# Fitting a nanobody to a mixed greasy and charged surface

The target is a putative NTP pyrophosphohydrolase from Azospirillum, and the sequence shown may be one domain of it. The site poses two chemical problems side by side. One part is a nonpolar stretch of strand, edged by loops that carry a negative charge. The other is helical, with a tryptophan among acidic and basic side chains. A binder must bury greasy surface in the first and place charge sensibly in the second.

The structures and the outcomes described here both come from a prediction model; no assay has measured any of this binding.

Target sequence: MPPILTSRRLVYANSKWRAYADDLRGDGTTVDGYLVVEPMHAGPDMVTGVAVLGETDGRFALLHNHRHPLGQRSWEMVKGFIDAGENPADAARRELTEETGLACDPEDLVPLGSFTPEGATMAARGLLFLARRCRPSGRPDTAAAISGTVPDGSGPDEIEIGLGATTLFDLETVERMAGNSEIEDAATLIGIYRALAWLKRECRETTPNTSS

Starting nanobody: QVQLQESGGGLVQAGGSLRLSCAASGRTSRIEYMGWFRKAPGKEREFVAAINLSGGTTYYADSVKGRFAFSRDNAKNTVYLQMNSLKPEDTAVYYCVATTFGPINPAAAVWYFYWGQGTQVTVSS

The two are predicted to dock like this:
């Protein structure tokens, strides 16, 4: 039986996050100060964010973001919060364009389900998407970043806190990077593997075969 | 990738019945849940009913439980909502919804990615 919340204390907040210390009681359980982190703005069923894997011509868009807690760059799909009043599909397409300069038609956006970033501590869910048949959005500042620019530590990308340049990888390369831990980000791995499963099922459903 | 087409709305006297239909096309083999939401003027969209297509489990809003019932025709990728004992409060645009993954809460709109264009149901007193 789940324990009952008997006290909640706010212990930290900034513009994006709250952290609480929760006291829990019941069913033989006593916990003082259980850490819970949540996004500042709630959504239905704790759905507060989206993550999007963009695809064009059989190649997949990843960002080489700098992550302060890790002290290193991380290969990641596009991520972002859902704005107030915004549905998740619109948030996914907006974030894709803002971060990579790519756009897809609404009918080419594929839902890949939900995930919990860290259910032991974070009261949040995200929705994952594959954006198929992406093309440059026509926004002036983002289209050049897609053309294969790879930050190697010698450019102005370190002025943009955290945001990395976009690189397109073919399927075989993405599978290798996911399988050998070059990609470590959990949301990105879930998104890649769910996208691969969706694509494999798509191939079987659209390809004639001779099986009984 | 999934398209939904509602039909069967209309004008009915209080106490009467209507049957709504929703035909799915496109990548229908991937649909896990289908359902209905409704929107009355001046009100928020509200959950009406949902069905898990794998196991057949149905979910109903308390306001319609016992009056509305699902059925389905698997050969035609179509679900039906039989609406009996209709009240003026049931007047709304009814939207068929679908999702390709299991919702944590079948009654919450955030979990349904595909939406039909809606069909009007008007119940006169």
């Amino acid at each position: 039986m789940p324990p009952i919340l008997t006290s909640r204390r706010l212990v930290y907040a900034n513009s994006k996050w709250r952290a609480y210390a929760d006291d829990l009681r019941g069913d033989g359980t006593t916990v003082d100060g259980y850490l819970v982190v949540e996004p500042m703005h709630a959504g239905p069923d704790m759905v507060t964010g989206v993550a999007v894997l963009g695809e064009t011509d059989g190649r997949f868009a990843l960002l080489h973001n700098h992550r302060h807690p890790l002290g290193q760059r991380s290969w990641e799909m596009v991520k972002g919060f859902i704005d107030a009043g915004e549905n998740p599909a619109d948030a996914a397409r907006r974030e894709l364009t803002e971060e990579t300069g790519l756009a897809c038609d609404p009918e080419d956006l594929v839902p890949l389900g939900s995930f919990t970033p860290e259910g032991a501590t974070m009261a949040a869910r995200g929705l994952l998407f594959l954006a198929r048949r992406c093309r440059p959005s026509g926004r002036p500042d983002t289209a050049a970043a897609i053309s294969g620019t790879v930050p190697d530590g010698s450019g102005p990308d370190e002025i943009e806190i955290g945001l990395g340049a976009t690189t397109l990888f073919d399927l075989e390369t993405v599978e290798r990077m996911a399988g050998n831990s070059e990609i470590e980000d959990a949301a990105t791995l879930i998104g890649i593997y769910r996208a691969l499963a969706w694509l494999k099922r798509e191939c079987r459903e659209t390809t004639p075969n001779t099986s009984s | 990738q999934v398209q939904l087409q509602e039909s069967g709305g209309g004008l009915v006297q209080a106490g009467g019945s209507l049957r709504l239909s929703c035909a799915a096309s496109g990548r229908t083999s991937r649909i896990e849940y289908m359902g209905w939401f409704r929107k009355a003027p001046g009100k928020e969209r509200e959950f009406v009913a949902a069905i898990n297509l794998s196991g057949g489990t149905t979910y109903y809003a308390d306001s319609v439980k016992g009056r509305f019932a699902f059925s389905r025709d698997n050969a035609k990728n179509t679900v039906y909502l039989q609406m009996n004992s209709l009240k003026p409060e049931d007047t709304a645009v009814y939207y068929c919804v679908a999702t390709t993954f299991g919702p944590i809460n079948p009654a919450a709109a955030v979990w349904y990615f595909y939406w039909g264009q809606g069909t009007q149901v008007t119940v006169s007193s």

Numbering runs sequentially along each chain as shown. In the starting model, the nanobody's first binding loop (CDR1) lay against target helix residues Trp198, Arg201, Glu202 and Glu205. Its third loop (CDR3) covered the strands and nearby loops, with Phe113 on Ala89, Leu109, Pro111 and Phe129, and Val110 on Pro44, Val47 and Pro88. Each round below tested a change against the template, the best design so far.

## Round 1: Thr100→Met

Thr100, in CDR3, made only slight contact with the target's Pro111. The swap offered a longer, greasier side chain.

In silico, Thr100→Met should lower affinity for the target, so the template stayed as it was. Met100 found no lasting contact of its own. Phe101 gained Leu112, but Arg30 lost Trp198 and its salt bridge with Glu202, and Val110 lost Pro44. Added greasy bulk seems to have gained nothing here, though the contacts don't explain the losses elsewhere.

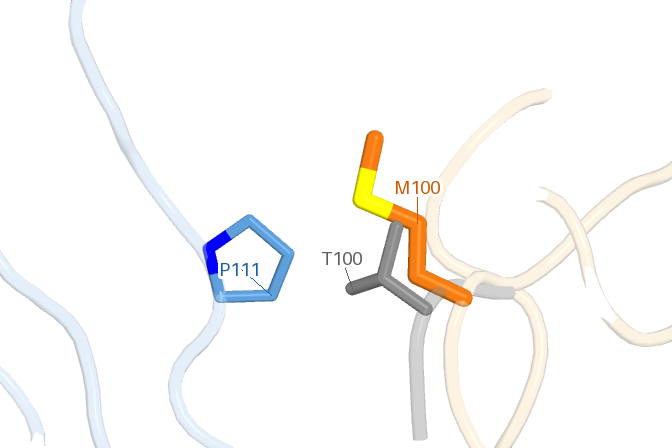
Thr100→Met beside the target's Pro111, with the old side chain in gray, the new one in orange and the target residue in blue. These views use one predicted model apiece and draw its polar contacts as dashes; the text counts only contacts that most of the models share.

## Round 2: Ser29→Asn + Arg30→Lys

Both residues sit in CDR1. Ser29 hydrogen-bonded to Arg201 through its backbone, and to Arg201 and Glu205 through its side chain. Arg30 lay on Trp198 and Arg201 and formed salt bridges with Glu202 and Glu205, despite having a like charge near Arg201.

Relative to the template, the pair was predicted to make the interaction with the target weaker, and it was not carried forward. Asn29 kept only a faint contact with Glu205. Lys30 kept the Glu205 salt bridge and the like charge near Arg201, but lost Trp198 and Glu202. Contacts by Gln1, Phe101 and Val110 were also lost. The missing hydrogen bonds and packing probably both mattered, but the pair cannot be separated.

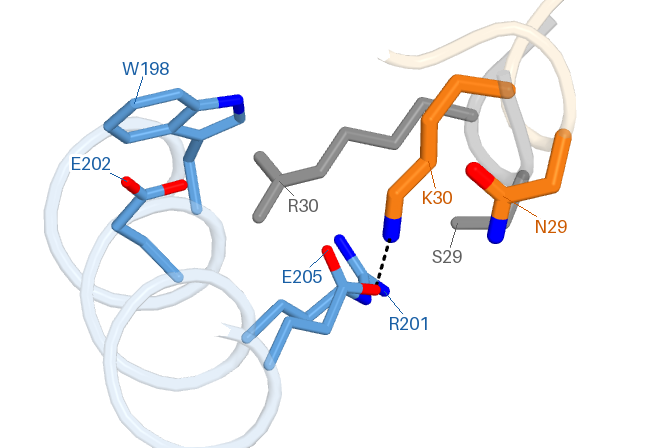
Ser29→Asn + Arg30→Lys near the target's Trp198, Arg201, Glu202 and Glu205.

## Round 3: Trp111→Tyr

Trp111, in CDR3, hydrogen-bonded to Asp45 and packed on Asp45, Val47, Ser114, Arg125 and Leu127. Tyrosine is also aromatic, but smaller, and has a hydroxyl group.

The predicted affinity of the Trp111→Tyr variant improved over the template, and Tyr111 was carried forward. It kept the hydrogen bond to Asp45 and the packing on Asp45, Val47 and Leu127, while giving up Ser114 and Arg125. Asn105 gained a hydrogen bond to Asp45 and Ala108 packed there too, though Tyr114 lost Pro111. A smaller ring may simply suit this spot better.

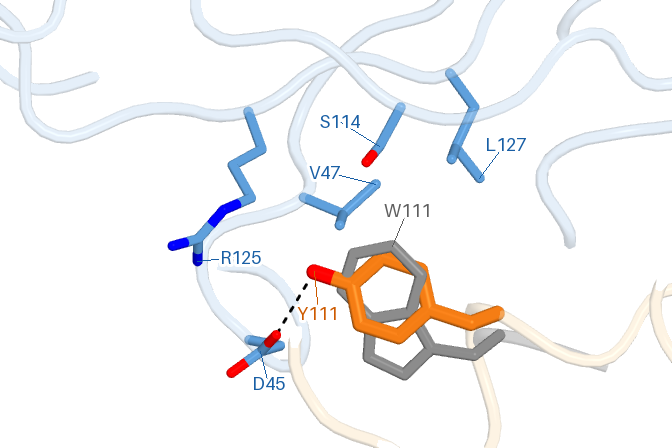
Trp111→Tyr among the target's Asp45, Val47, Ser114, Arg125 and Leu127.

## Round 4: Phe101→Arg + Tyr111→Asn

In the template, Phe101 packed on Gly113, while Tyr111 held Asp45, Val47 and Leu127. The swaps replaced two aromatic rings with a charged and a polar side chain.

The predicted outcome of the pair for engagement of the target was a large loss, and the template was kept. The model could not place this variant reliably, so its new contacts cannot be read. Losing two aromatic side chains from a largely nonpolar area is a plausible cause, with the share of each unknown.

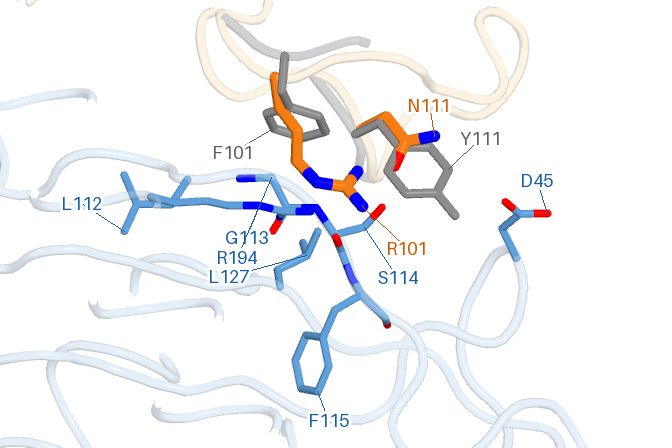
Phe101→Arg + Tyr111→Asn, laid onto the earlier design's pose, near the target's Asp45, Leu112, Gly113, Ser114, Phe115, Leu127 and Arg194.

## Round 5: Tyr111→Ala + Phe113→Val

Tyr111 still held Asp45, Val47 and Leu127. Phe113 packed on Ala89, Leu109, Pro111 and Phe129. Both replacements are nonpolar but much smaller.

In silico, the pair should greatly lower affinity for the target, and neither swap was kept. Again the model gave no dependable placement from which to read contacts. Greasy character alone was apparently not enough once both rings were gone, although the round does not show which loss weighed more.

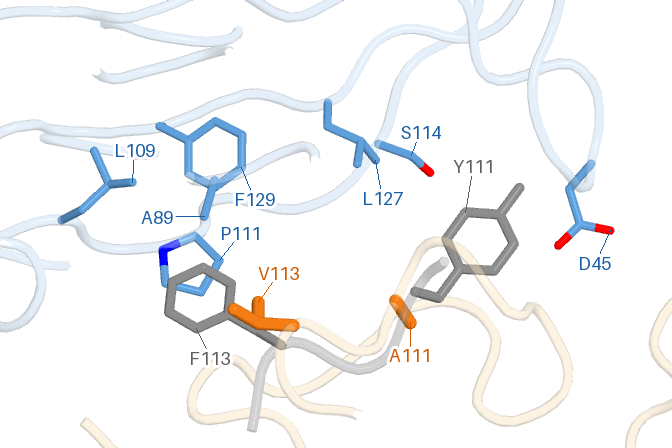
Tyr111→Ala + Phe113→Val near the target's Asp45, Ala89, Leu109, Pro111, Ser114, Leu127 and Phe129.

## Round 6: Arg27→Lys + Ile104→Pro

Arg27, in CDR1, formed salt bridges with Glu202 and Glu205. Ile104, in CDR3, packed on Arg125.

Relative to the template, the pair was predicted to make the interaction with the target stronger, and both swaps were carried forward. Lys27 kept the salt bridge with Glu202 but not Glu205, and brought a like charge near the target's Arg132. Pro104 packed on Ser114 as well as Arg125, while Asn105 lost its hydrogen bond to Asp45. The added proline contact may have helped, but the gain belongs to the pair.

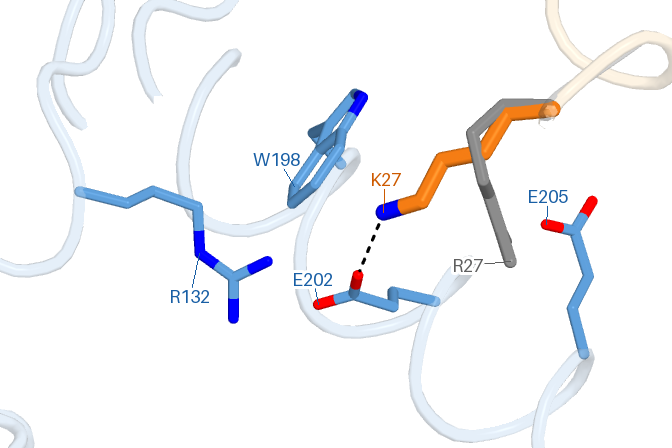
Arg27→Lys near the target's Arg132, Trp198, Glu202 and Glu205.

## Round 7: Arg30→Phe

Arg30 now packed on Trp198 and Arg201 and held a salt bridge with Glu205, still with its like charge close to Arg201. Phenylalanine gives up the charge for an aromatic ring.

The predicted affinity of the Arg30→Phe variant improved over the template, and Phe30 was carried forward. It packed on Trp198, Arg201 and Glu202. Lys27 now also packed on Trp198 and Glu202, and the side chain of Gln1 hydrogen-bonded to the backbone of Glu107. Removing the like charge beside Arg201 while keeping contact with Trp198 probably outweighed the lost salt bridge.

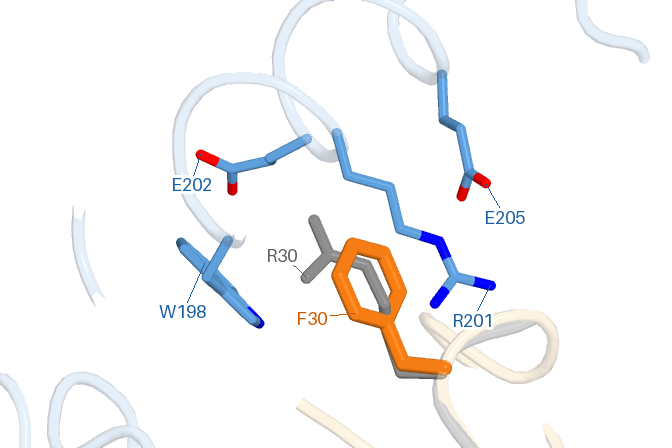
Arg30→Phe near the target's Trp198, Arg201, Glu202 and Glu205.

## Round 8: Ser29→Thr

Ser29 hydrogen-bonded to Arg201 through its backbone and to Glu205 through its side chain. Threonine keeps the hydroxyl and adds a methyl group.

The predicted outcome of Ser29→Thr for engagement of the target was no change, and the template kept its serine. Thr29 made the same hydrogen bonds, presumably because the hydroxyl was preserved.

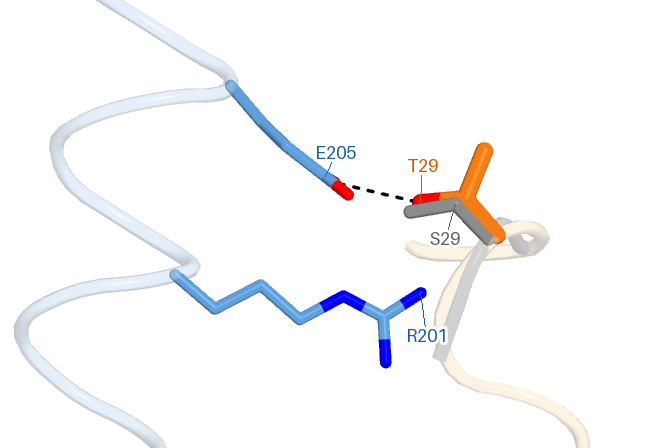
Ser29→Thr near the target's Arg201 and Glu205.

## Round 9: Tyr111→Trp

This swap put the original tryptophan back into the improved template, where Tyr111 was bonded to Asp45 and packed on Asp45, Val47 and Leu127.

In silico, Tyr111→Trp should lower affinity for the target, and Tyr111 stayed. Trp111 kept the old contacts and added Ser114 and Arg125; Phe101 also gained Leu127, while Pro104 lost Ser114. More contacts did not mean a better prediction. As in round 3, the smaller ring may fit better, though the contacts alone do not show why.

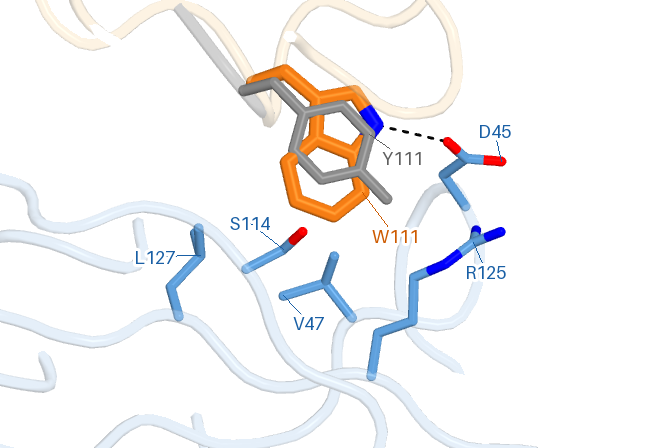
Tyr111→Trp among the target's Asp45, Val47, Ser114, Arg125 and Leu127.

## Round 10: Asn105→Ser

Asn105, in CDR3, only grazed Asp45. Serine is smaller but still polar.

Relative to the template, Asn105→Ser was predicted to make the interaction with the target neither stronger nor weaker, and it was not adopted. Ser105 made the same slight contact, so there was probably little to lose.

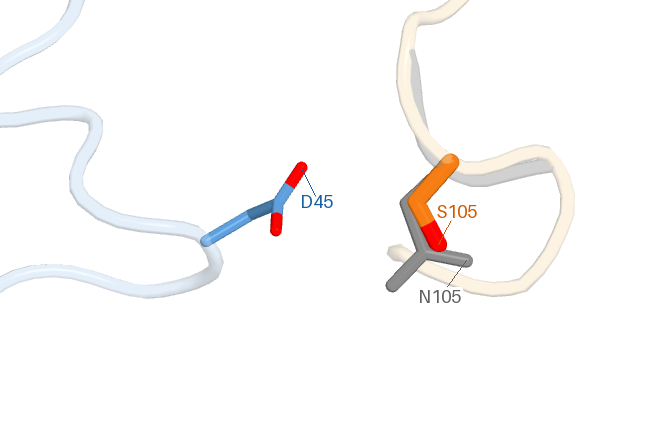
Asn105→Ser beside the target's Asp45.

## Round 11: Lys27→Gln

Lys27 packed on Trp198 and Glu202 and formed a salt bridge with Glu202. Glutamine is polar but uncharged.

The predicted affinity of the Lys27→Gln variant was on par with the template, which was left unchanged. Gln27 hydrogen-bonded to Glu202 but lost the packing, while Gln1 gained a hydrogen bond to the backbone of Leu109. A neutral polar partner for Glu202 seems to serve about as well as a charged one.

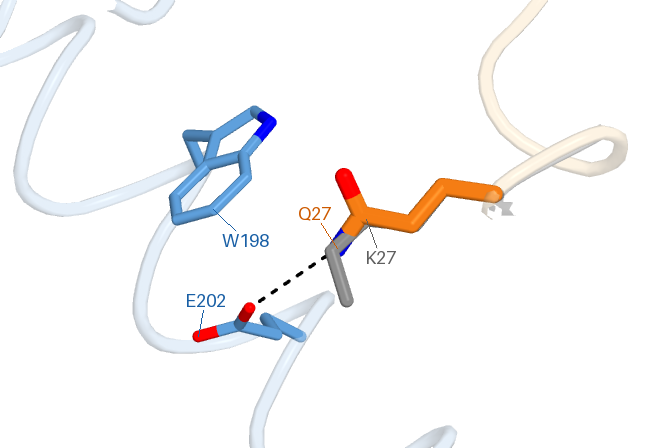
Lys27→Gln near the target's Trp198 and Glu202.

## Round 12: Phe30→Tyr + Phe113→Met

Phe30 packed on Trp198, Arg201 and Glu202; Phe113 covered Ala89, Leu109, Pro111 and Phe129.

The predicted outcome of the pair for engagement of the target was no change, and neither swap was carried forward. Tyr30 kept Trp198 and Arg201 and hydrogen-bonded to both the side chain and the backbone of Glu202. Met113 kept only Pro111 and Phe129, and Lys27 lost its packing. The new hydrogen bonds may have offset lost packing, or each swap may have been neutral.

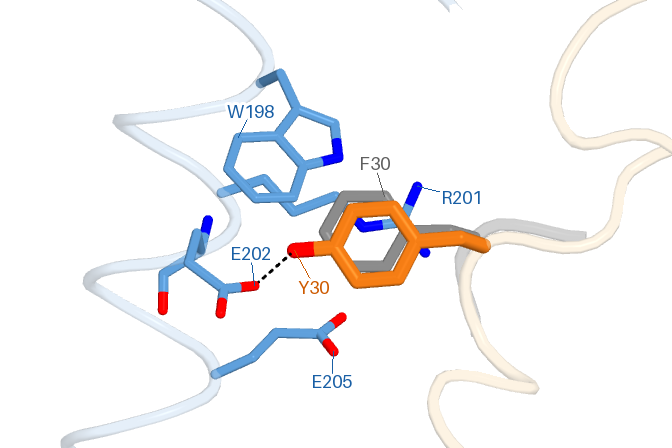
Phe30→Tyr near the target's Trp198, Arg201, Glu202 and Glu205.

## Round 13: Asn105→Arg + Phe113→Val

Asn105 still barely met Asp45, and Phe113 still made its four nonpolar contacts. The pair added a positive charge at one position and removed bulk at the other.

In silico, the pair should lower affinity for the target, and the template stood. Arg105 did form a salt bridge with Asp45, but Val113 kept only Pro111. The lost nonpolar packing may have cost more than the new charge pair gave, though the two were not tested apart.

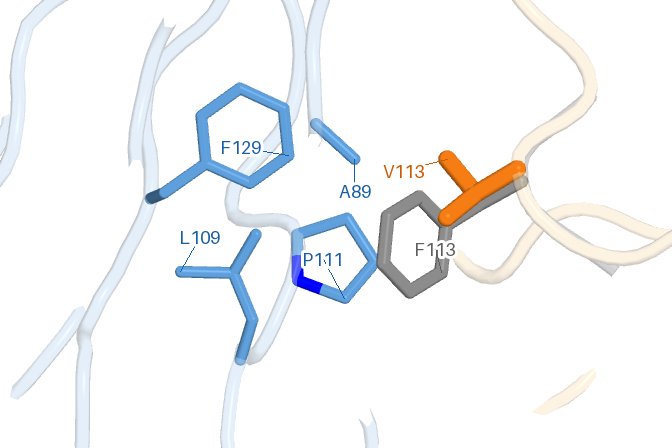
Phe113→Val among the target's Ala89, Leu109, Pro111 and Phe129.

## Round 14: Tyr111→Asp

Tyr111 held its hydrogen bond to Asp45 and its packing on Asp45, Val47 and Leu127. Aspartate is small and negatively charged.

Relative to the template, Tyr111→Asp was predicted to make the interaction with the target much weaker, and it was dropped. Asp111 gained a salt bridge with Arg125 but lost every earlier contact. Pro104 lost Ser114 and Arg125, and Val110 lost Pro44, while Phe101 gained Leu112. Losing the ring and placing a negative charge in the region of Asp45 likely both hurt.

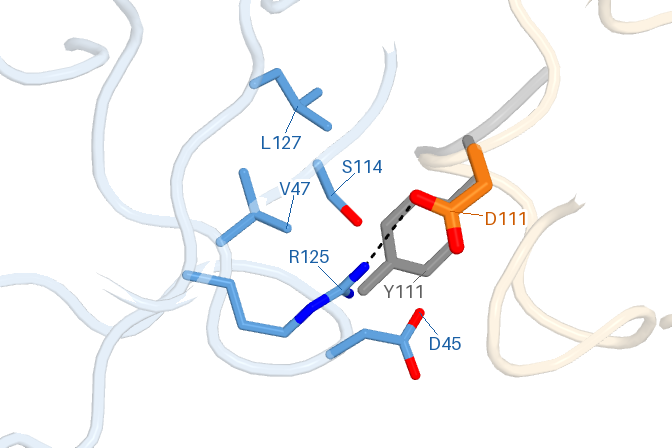
Tyr111→Asp among the target's Asp45, Val47, Ser114, Arg125 and Leu127.

## Round 15: Glu32→Tyr

Glu32, in CDR1, had only a marginal contact with Arg201, despite their opposite charges.

The predicted affinity of the Glu32→Tyr variant was on par with the template, which kept Glu32. Tyr32 made no lasting contact with the target. The original touch was probably too slight to matter.

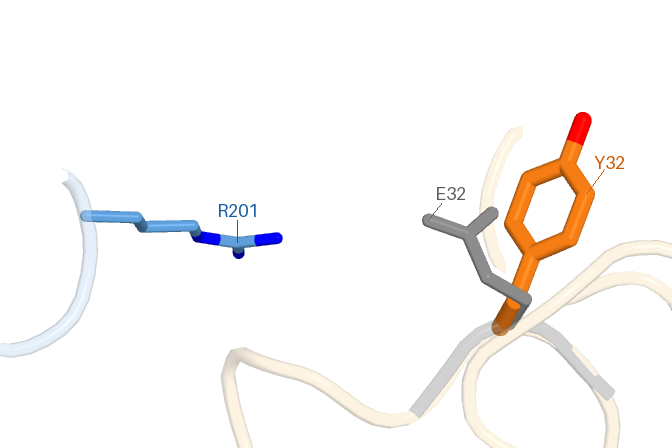
Glu32→Tyr near the target's Arg201.

## Round 16: Phe101→Trp

Phe101 packed on Gly113. Tryptophan is larger and can also hydrogen-bond.

The predicted outcome of Phe101→Trp for engagement of the target was no change, and Phe101 remained. Trp101 packed on Leu112, Gly113 and Arg194 and hydrogen-bonded to the backbone of Pro111, while Pro104 lost Ser114. The contacts do not explain why these additions brought no gain.

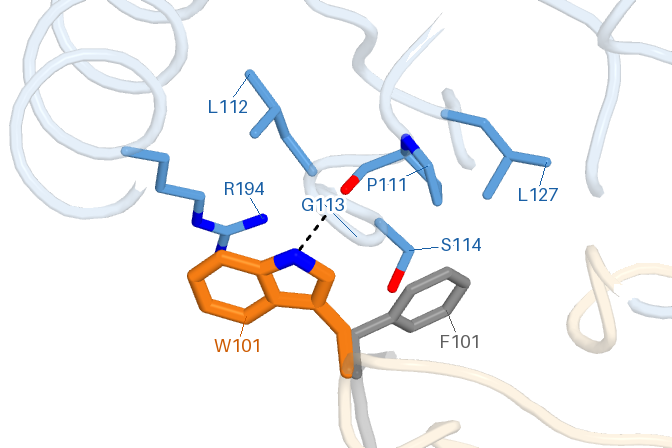
Phe101→Trp near the target's Pro111, Leu112, Gly113, Ser114, Leu127 and Arg194.

## The best design

The overall best was the template left by round 7, carrying Arg27→Lys, Arg30→Phe, Ile104→Pro and Trp111→Tyr. It was predicted to be far better than the starting nanobody, with a confidently modelled interface.

Final nanobody: QVQLQESGGGLVQAGGSLRLSCAASGKTSFIEYMGWFRKAPGKEREFVAAINLSGGTTYYADSVKGRFAFSRDNAKNTVYLQMNSLKPEDTAVYYCVATTFGPPNPAAAVYYFYWGQGTQVTVSS

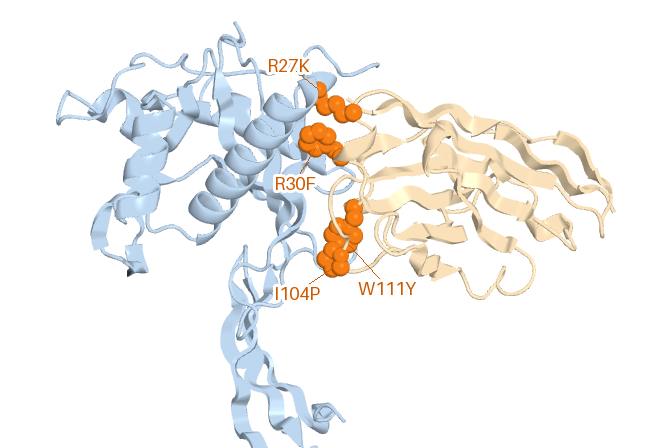
The whole final complex, with the target in pale blue, the binder in pale orange and the side chains that differ from the start as orange spheres.

## What this target wants from a binder

The predictions favor an aromatic side chain at binder position 111, and tyrosine above all. It reaches Asp45, Val47 and Leu127 together. Tryptophan was predicted to be weaker and aspartate much weaker, while asparagine and alanine appeared only in pairs that failed badly.

At position 30, facing Trp198 and Arg201, the predictions favor an uncharged aromatic. Phenylalanine improved on arginine, and tyrosine held level in a pair. Lysine, which kept the like charge near Arg201, was in a losing pair.

Position 113 appears to need nonpolar bulk against Ala89, Leu109, Pro111 and Phe129. Valine was in two losing pairs, while methionine was tolerated in one. At position 101, phenylalanine and tryptophan were equivalent; arginine is best avoided, though it was tried only alongside a swap at 111.

Around the helix, position 29 favors a small hydroxyl side chain, serine or threonine, and position 27 a polar partner for Glu202, whether lysine or glutamine. Proline at 104 is worth keeping, although its benefit was never separated from that of Lys27. Methionine at 100 is better avoided. Positions 32 and 105 tolerated the single swaps tried there, so they offer room for change but little sign of gain.

The broader lesson is to match size and charge to the local surface rather than to count contacts: Trp111 touched more of the target than Tyr111, yet was predicted to bind less well.